# A nanobody against the UPF0310 protein CBF30_03365

The starting design was a nanobody (VHH) directed at CBF30_03365, a UPF0310 protein from Enterococcaceae. All structures and outcomes here were computed, and experiments might show otherwise.

Target sequence: MNATRYWIGVASYDHVSTGVKQQFCQVCHGKSTPLNRMNTGDWLIYYSPKYHFKDSEPYQHFTALGQILDAAAYQVEMAPHFLPFRRDVRYRKNITPLALSFVQQHPLWSEYQSRLRFGHFEIPHELFALIGKELTKYK

Starting nanobody: EVQLVESGGGLVQAGGSLRLSCVASGIIASIEGAAWYRQPPGNERDWVATIWDGDPEYADSVKGRFTVSRDNAKNTLYLQMNSLEPEDTATYYCWDIFTPIWGQGTLVTVSS

Predicted complex (target, then binder):
């Protein structure tokens, strides 16, 4: 049995929005390994560098908050020849997207900024709480 | 400062029931997501149940047996535990997802 862990996943806001509506997460272009690192009951925040996947303009907001459910990763067919892995997530309703600039001023974030390019990584509880409180501030 | 205090633990026979309480004290604007965790003897803490937005979610091992609820007027979180099994023996902690402080917990011992 493992201590609870906290994660950031990276995906465009349109993809995050689909996952929030359908109660799943998909990270790292649909790979299973990042999903299997997360334990049941772990917490997930999404960061969205772009609003739509193909946009040229940045969006750069945190866009979702949820908890990893007690189910194994599973594979779906999203399109011909695209069969990504997913994991069930319970998402918080009524969040307000939070600009990346909010955390860039915080000393703790400097160690994690470069990890956004990896698409999925663990964060300390303090950083999770900092972001999560702001995401849920306006309910 | 927020403090969370667990109570209601004790010794119970297998098949029995207990109701745990978690009282929030101090100044609380709101508890956005409340959860129960448990730590079996010699093991790490495991997630048990979460309630936020009024909707509960449970670990598979307790689904159908445990019920989490919240009384906002009293700043109290409850865990109703039915059909208890020896495997449910643990120290139970309540926890707010944004507050990194654990209380002392309340011990539940389920005998066969």
């Amino acid at each position: 049995m493992n201590a609870t862990r906290y994660w950031i996943g990276v995906a465009s806001y349109d993809h995050v929005s689909t996952g929030v509506k359908q109660q799943f997460c998909q990270v790292c272009h649909g790979k299973s390994t990042p999903l299997n690192r997360m334990n049941t009951g772990d917490w997930l925040i999404y960061y969205s560098p772009k609003y739509h996947f193909k946009d040229s303009e940045p969006y750069q907001h945190f866009t979702a908050l949820g908890q990893i459910l007690d189910a194994a990763a599973y594979q779906v067919e999203m399109a011909p020849h695209f069969l990504p892995f997913r994991r069930d997530v319970r998402y918080r309703k009524n969040i307000t997207p939070l600009a990346l600039s909010f955390v860039q001023q915080h000393p703790l974030w400097s160690e994690y900024q470069s990890r956004l390019r990896f698409g999925h990584f663990e964060i300390p509880h303090e950083l999770f709480a900092l972001i999560g409180k702001e995401l849920t501030k306006y309910k | 400062e927020v403090q969370l205090v667990e109570s209601g633990g004790g010794l119970v026979q297998a098949g029995g029931s207990l109701r745990l309480s978690c009282v929030a004290s101090g100044i609380i604007a709101s508890i956005e997501g409340a959860a129960w965790y448990r730590q079996p003897p010699g093991n790490e803490r495991d997630w048990v149940a979460t309630i936020w937005d009024g909707d509960p979610e449970y670990a598979d091992s307790v689904k159908g047996r445990f019920t989490v609820s919240r009384d906002n007027a009293k700043n109290t979180l409850y865990l109703q535990m039915n059909s208890l099994e020896p495997e449910d023996t643990a120290t139970y902690y309540c926890w707010d997802i944004f507050t990194p402080i654990w209380g002392q917990g309340t011990l539940v011992t389920v005998s066969s």

Numbering runs sequentially along each chain, without an antibody scheme, and residues belong to the binder unless marked as the target's.

In the starting model, W52 of CDR2 lay against target W43, L65, G66 and R92, while T50 hydrogen-bonded to target Q67. The acidic E32, D53 and D55 paired with basic target residues. In CDR3, I97 touched target W43, and F98 and P100 met the target helix bearing H125 and F128. The framework also took part, with W47 against target T40, G41 and Q67.

Step 1. With F to W at position 98 and P to N at position 100, predicted binding rose sharply, and the variant became the running best. W98 kept contact with target F128, A129, G132 and K133 but left target L65, and N100 still touched target H125. The broader ring may have better covered the helix at target G132, which lacks a side chain, though neither substitution was tested alone.

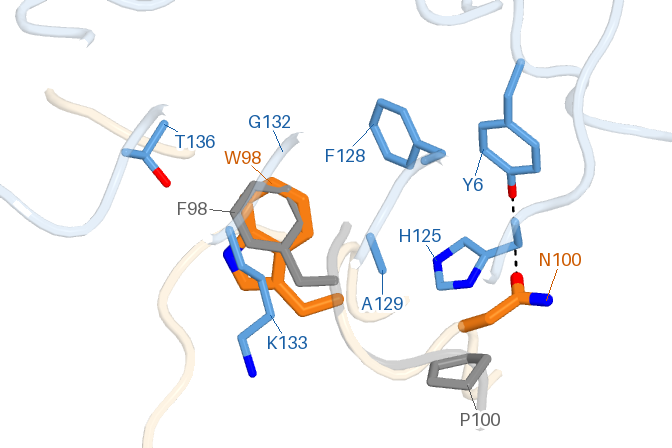
F to W at position 98 and P to N at position 100, with old side chains gray, new ones orange, and target residues, including H125, F128 and G132, blue. In every panel, a dashed line is a polar contact in that particular model; the description keeps to bonds found in a majority of the models.

Step 2. T to S at position 50 with W to Y at position 52 gave a binder predicted to be far looser than the running best. S50 lost the hydrogen bond to target Q67 and the contact with target W43. Y52 no longer reached target L65, G66 or R90. The smaller pair probably left this patch underfilled.

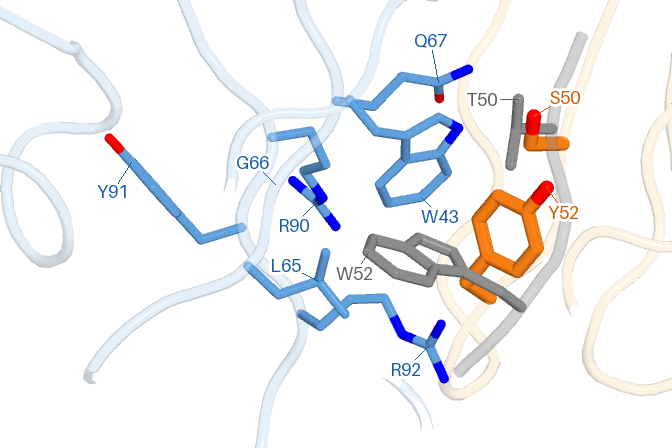
T to S at position 50 and W to Y at position 52, near target W43, L65 and Q67.

Step 3. Modelling suggested that D to P at position 53 with T to S at position 99 cost much affinity. Proline made a backbone hydrogen bond to target R92 but could not replace the salt bridges to target R90 and R92. The binder shifted, drawing W47 off target T40 and G41. Residue 99 only grazed target H125 in either form.

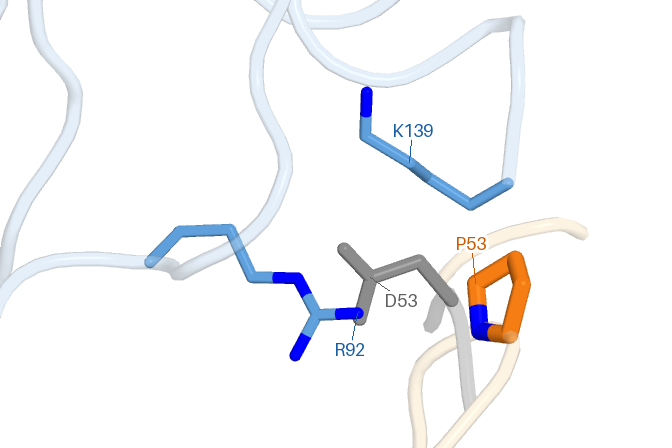
D to P at position 53 near target R92 and K139, with the old binder laid onto the new pose.

Step 4. According to the prediction, W to Y at position 98 with N to S at position 100 made the binder much worse at holding the target. Both original residues had rested on the target helix. The variant could not be placed reliably, so its contacts were unknown.

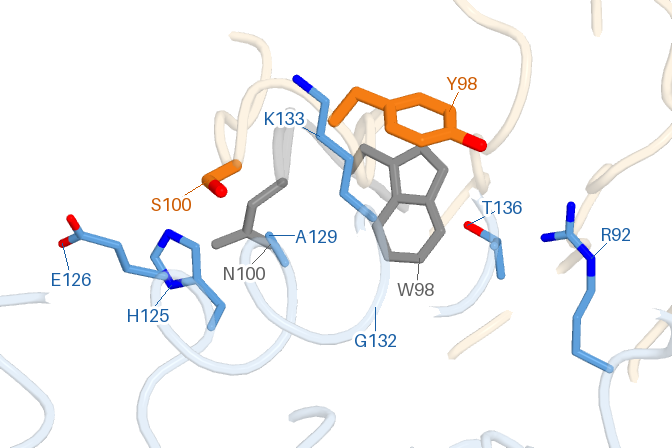
W to Y at position 98 and N to S at position 100, beside target H125, A129 and G132.

Step 5. T to H at position 50 with W to E at position 52 was predicted to hinder binding severely. No dependable arrangement emerged. Removing the large ring beside target W43 and L65, along with the hydroxyl partner of target Q67, plausibly undermined the fit.

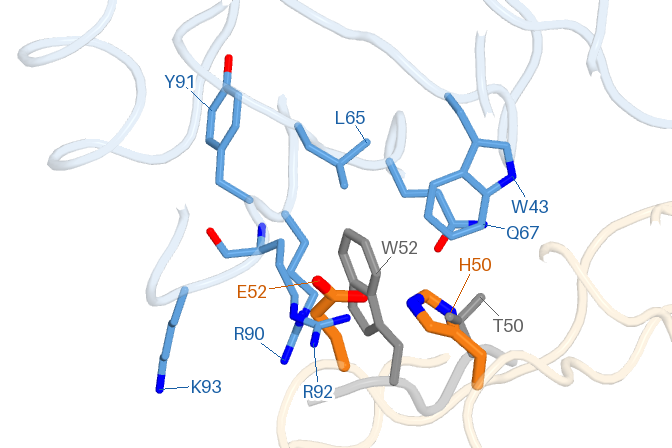
T to H at position 50 and W to E at position 52, overlaid on the earlier pose near target W43, L65 and Q67.

Step 6. With W to F at position 52 and N to D at position 100, computed affinity decreased greatly. Phenylalanine offered less surface for the patch around target W43, and aspartate added charge where N100 had met target H125. The variant's placement was too uncertain to implicate either.

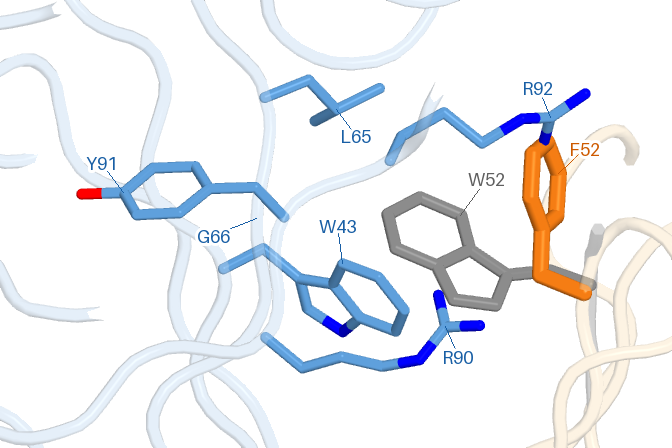
W to F at position 52, overlaid on the earlier pose near target W43, L65 and R92.

Step 7. D to E at position 55 with N to D at position 100 sent predicted binding far below the running best. The backbone of D55 had hydrogen-bonded to target R90, and N100 had touched target H125. No trustworthy complex was available to explain the loss.

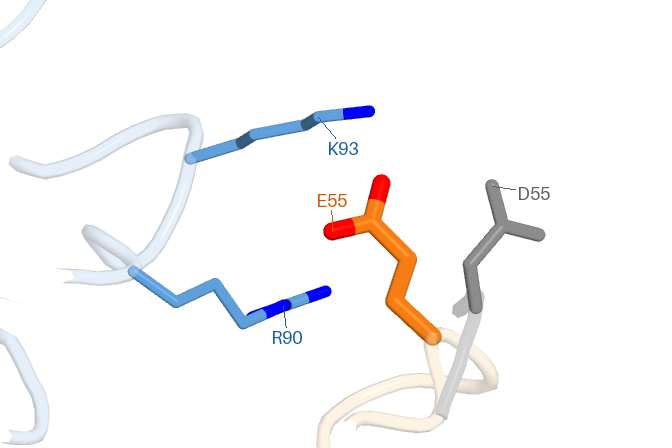
D to E at position 55, overlaid on the earlier pose near target R90 and K93.

Step 8. D to E at position 55 alone gave a binder expected to be tighter, which became the running best. E55 traded the backbone hydrogen bond to target R90 for a salt bridge to target K93, perhaps through its longer reach, while D53 lost its bridge to target R90. By comparison, D100 accounted for the loss in step 7, at least in that background.

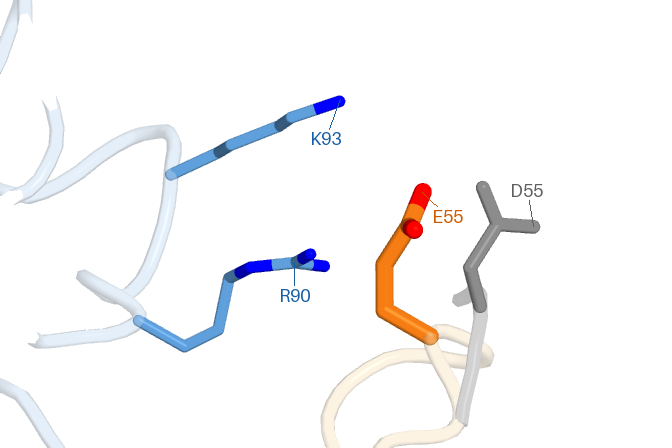
D to E at position 55, beside target R90 and K93.

Step 9. Modelling suggested a large loss of affinity upon T to E at position 50 and E to Y at position 57. T50 had fitted against target W43 and Q67, and E57 had paired with target R90. Crowding at the first site or lost charge at the second might have been responsible, but the binder found no convincing position.

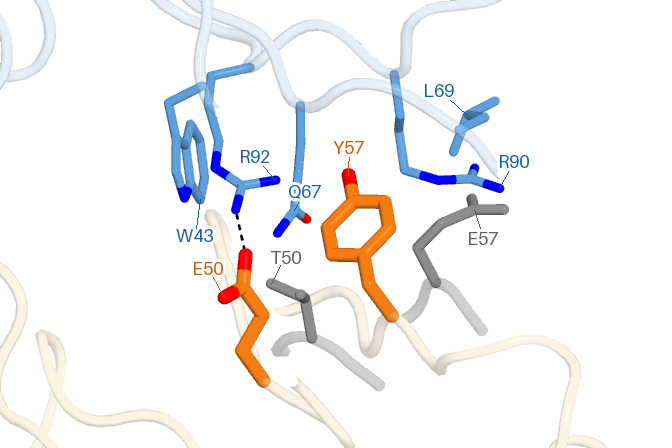
T to E at position 50 and E to Y at position 57, near target W43, Q67 and R90.

Step 10. In the prediction, D to G at position 53 with T to R at position 99 left the binder far less able to hold the target. Glycine gave up salt bridges to target R92 and K139, while R99 merely brushed target H125. As in step 3, the binder shifted and W47 left target T40 and G41. New contacts elsewhere apparently did not compensate.

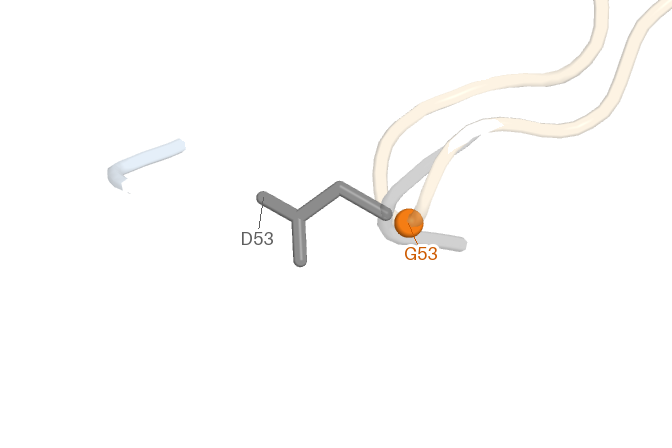
D to G at position 53, with the old binder laid onto the new pose.

Step 11. G to P at position 33 with E to V at position 57 was predicted to help binding, and both entered the running best. E57 had touched target L69 and formed a salt bridge with target R90, whereas V57 simply lay against that arginine. W52 gained contact with target T136 and left target G66. P33 made no lasting target contact but may have stiffened CDR1; the two contributions were not separated.

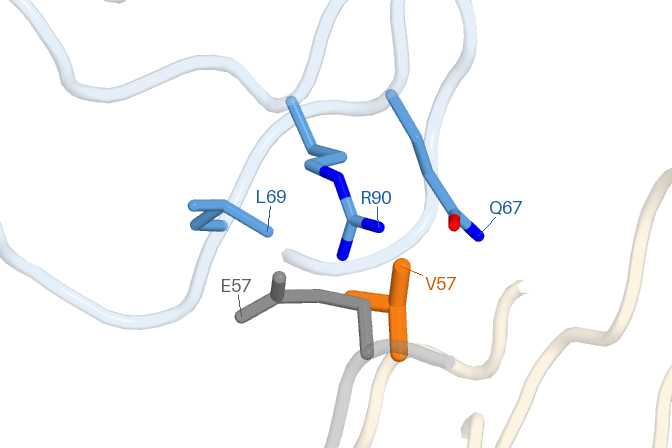
E to V at position 57, near target Q67, L69 and R90.

Step 12. With E to Q at position 55 and N to D at position 100, modelled affinity decreased. E55 by then only skimmed target R90 and R92, Q55 was similarly peripheral, and D100 still touched target H125. These contacts explained little, although R45 and W95 lost their contacts with target M1 and T4, respectively.

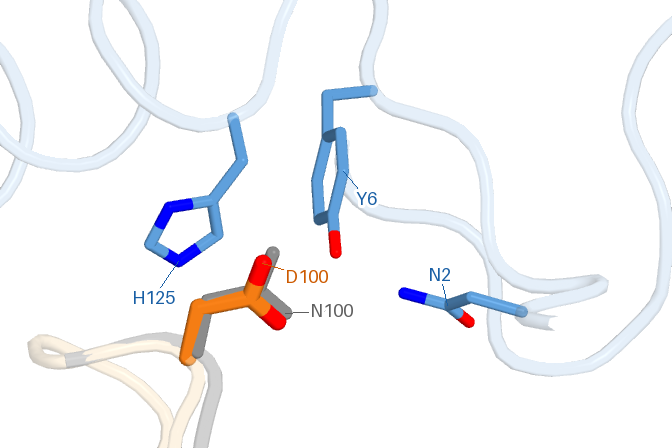
N to D at position 100, near target N2, Y6 and H125.

Step 13. D to I at position 53 with W to L at position 98 brought predicted binding steeply down. The pair removed both the charge facing target R92 and K139 and the aromatic cover of the target helix. Either could have mattered, and no reliable complex was obtained.

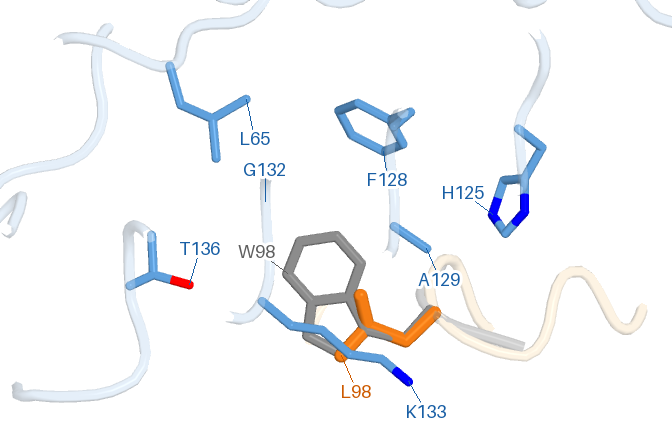
W to L at position 98, overlaid on the earlier pose near target F128, A129, G132 and K133.

Step 14. P to I at position 56 with N to D at position 100 was predicted to be on par with the running best, which stayed unchanged. Position 56 lost only a glancing contact with target R90, and D100 remained against target H125. Aspartate was thus tolerated here, hinting that the loss in step 12 came from neutralizing E55 near a basic surface.

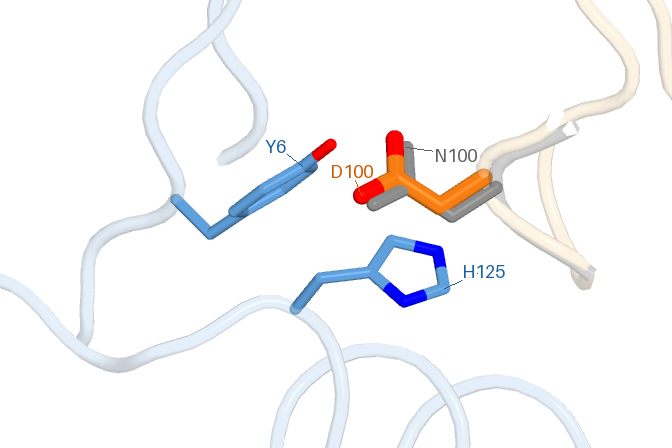
N to D at position 100, beside target Y6 and H125.

Step 15. Modelling indicated much lower affinity after W to Y at position 52 and V to Y at position 57. Y52 hydrogen-bonded to the backbone of target R90 but lost target L65 and T136, while Y57 added contact with target L69. As in step 2, tyrosine seemed to cover too little of the tryptophan's patch.

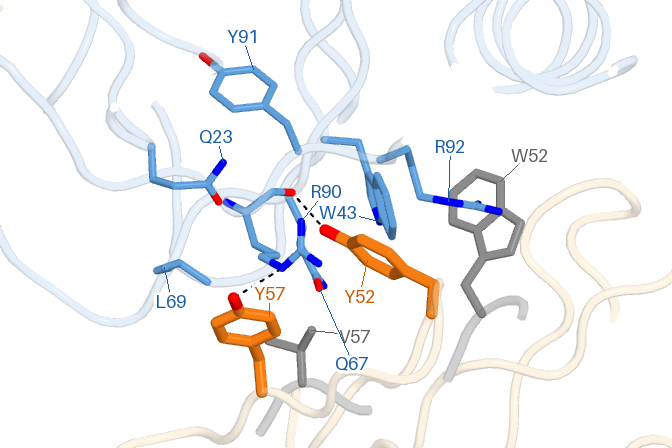
W to Y at position 52 and V to Y at position 57, near target W43, L69, R90 and R92.

Step 16. According to the prediction, P to Y at position 56 made the binder about as good at holding the target, and the running best was kept. Both residues scarcely reached target R90, consistent with a tolerant position at the rim.

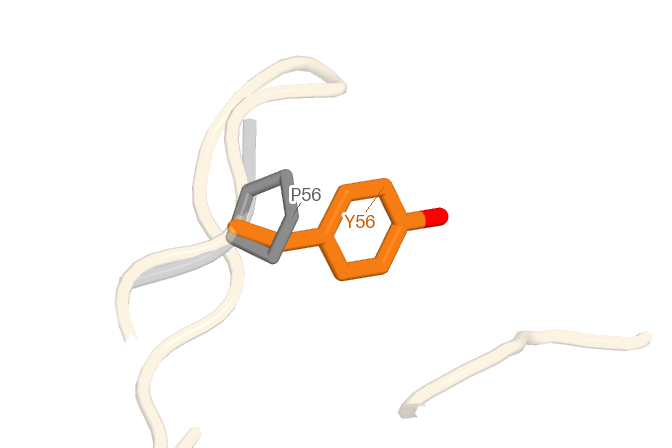
P to Y at position 56 of the binder.

Step 17. V to R at position 57 with Y to F at position 58 was predicted to hinder binding strongly. R57 brought positive charge close to target R90, a likely source of repulsion, and W52 lost its backbone hydrogen bond to target R92. Residue 58 had no persistent target contact in either form, though an indirect effect remained possible.

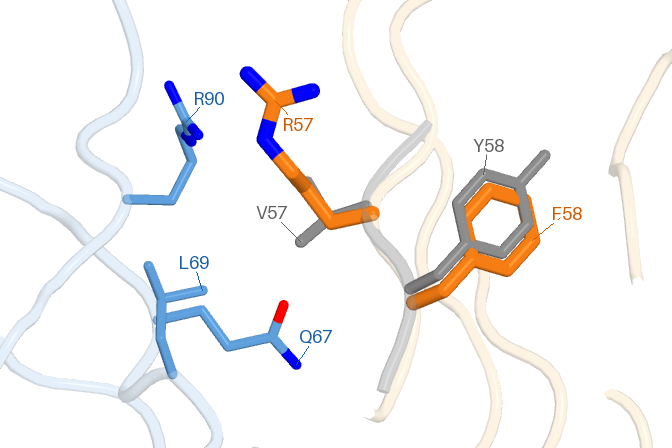
V to R at position 57 and Y to F at position 58, near target Q67, L69 and R90.

The best design overall came from step 11. It carried P33, E55, V57, W98 and N100, and was predicted to bind far better than the start.

Final nanobody: EVQLVESGGGLVQAGGSLRLSCVASGIIASIEPAAWYRQPPGNERDWVATIWDGEPVYADSVKGRFTVSRDNAKNTLYLQMNSLEPEDTATYYCWDIWTNIWGQGTLVTVSS

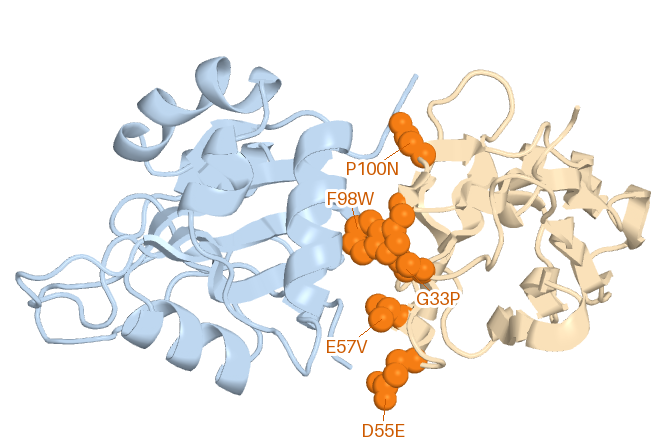
The final complex, with the target pale blue, the binder pale orange and side chains that differ from the start as orange spheres.

For this target, the predictions favored two broad aromatic side chains: W52 against target W43, L65 and R92, and W98 on the helix around target G132. They also favored a compact hydrogen-bonding T50 facing target Q67 and an acidic D53 paired with target R92 and K139. Every variant replacing one of these four fared far worse, although each carried a second substitution. Y37, W47, W95 and I97 supplied further contacts but were never varied.

At the edges, the predictions favored glutamate at 55 and valine at 57, the latter together with proline at 33. Position 56 was permissive, and asparagine was a safer choice than aspartate at 100. They argued against shrinking either tryptophan, removing the charge at 53 or placing a positive side chain beside target R90.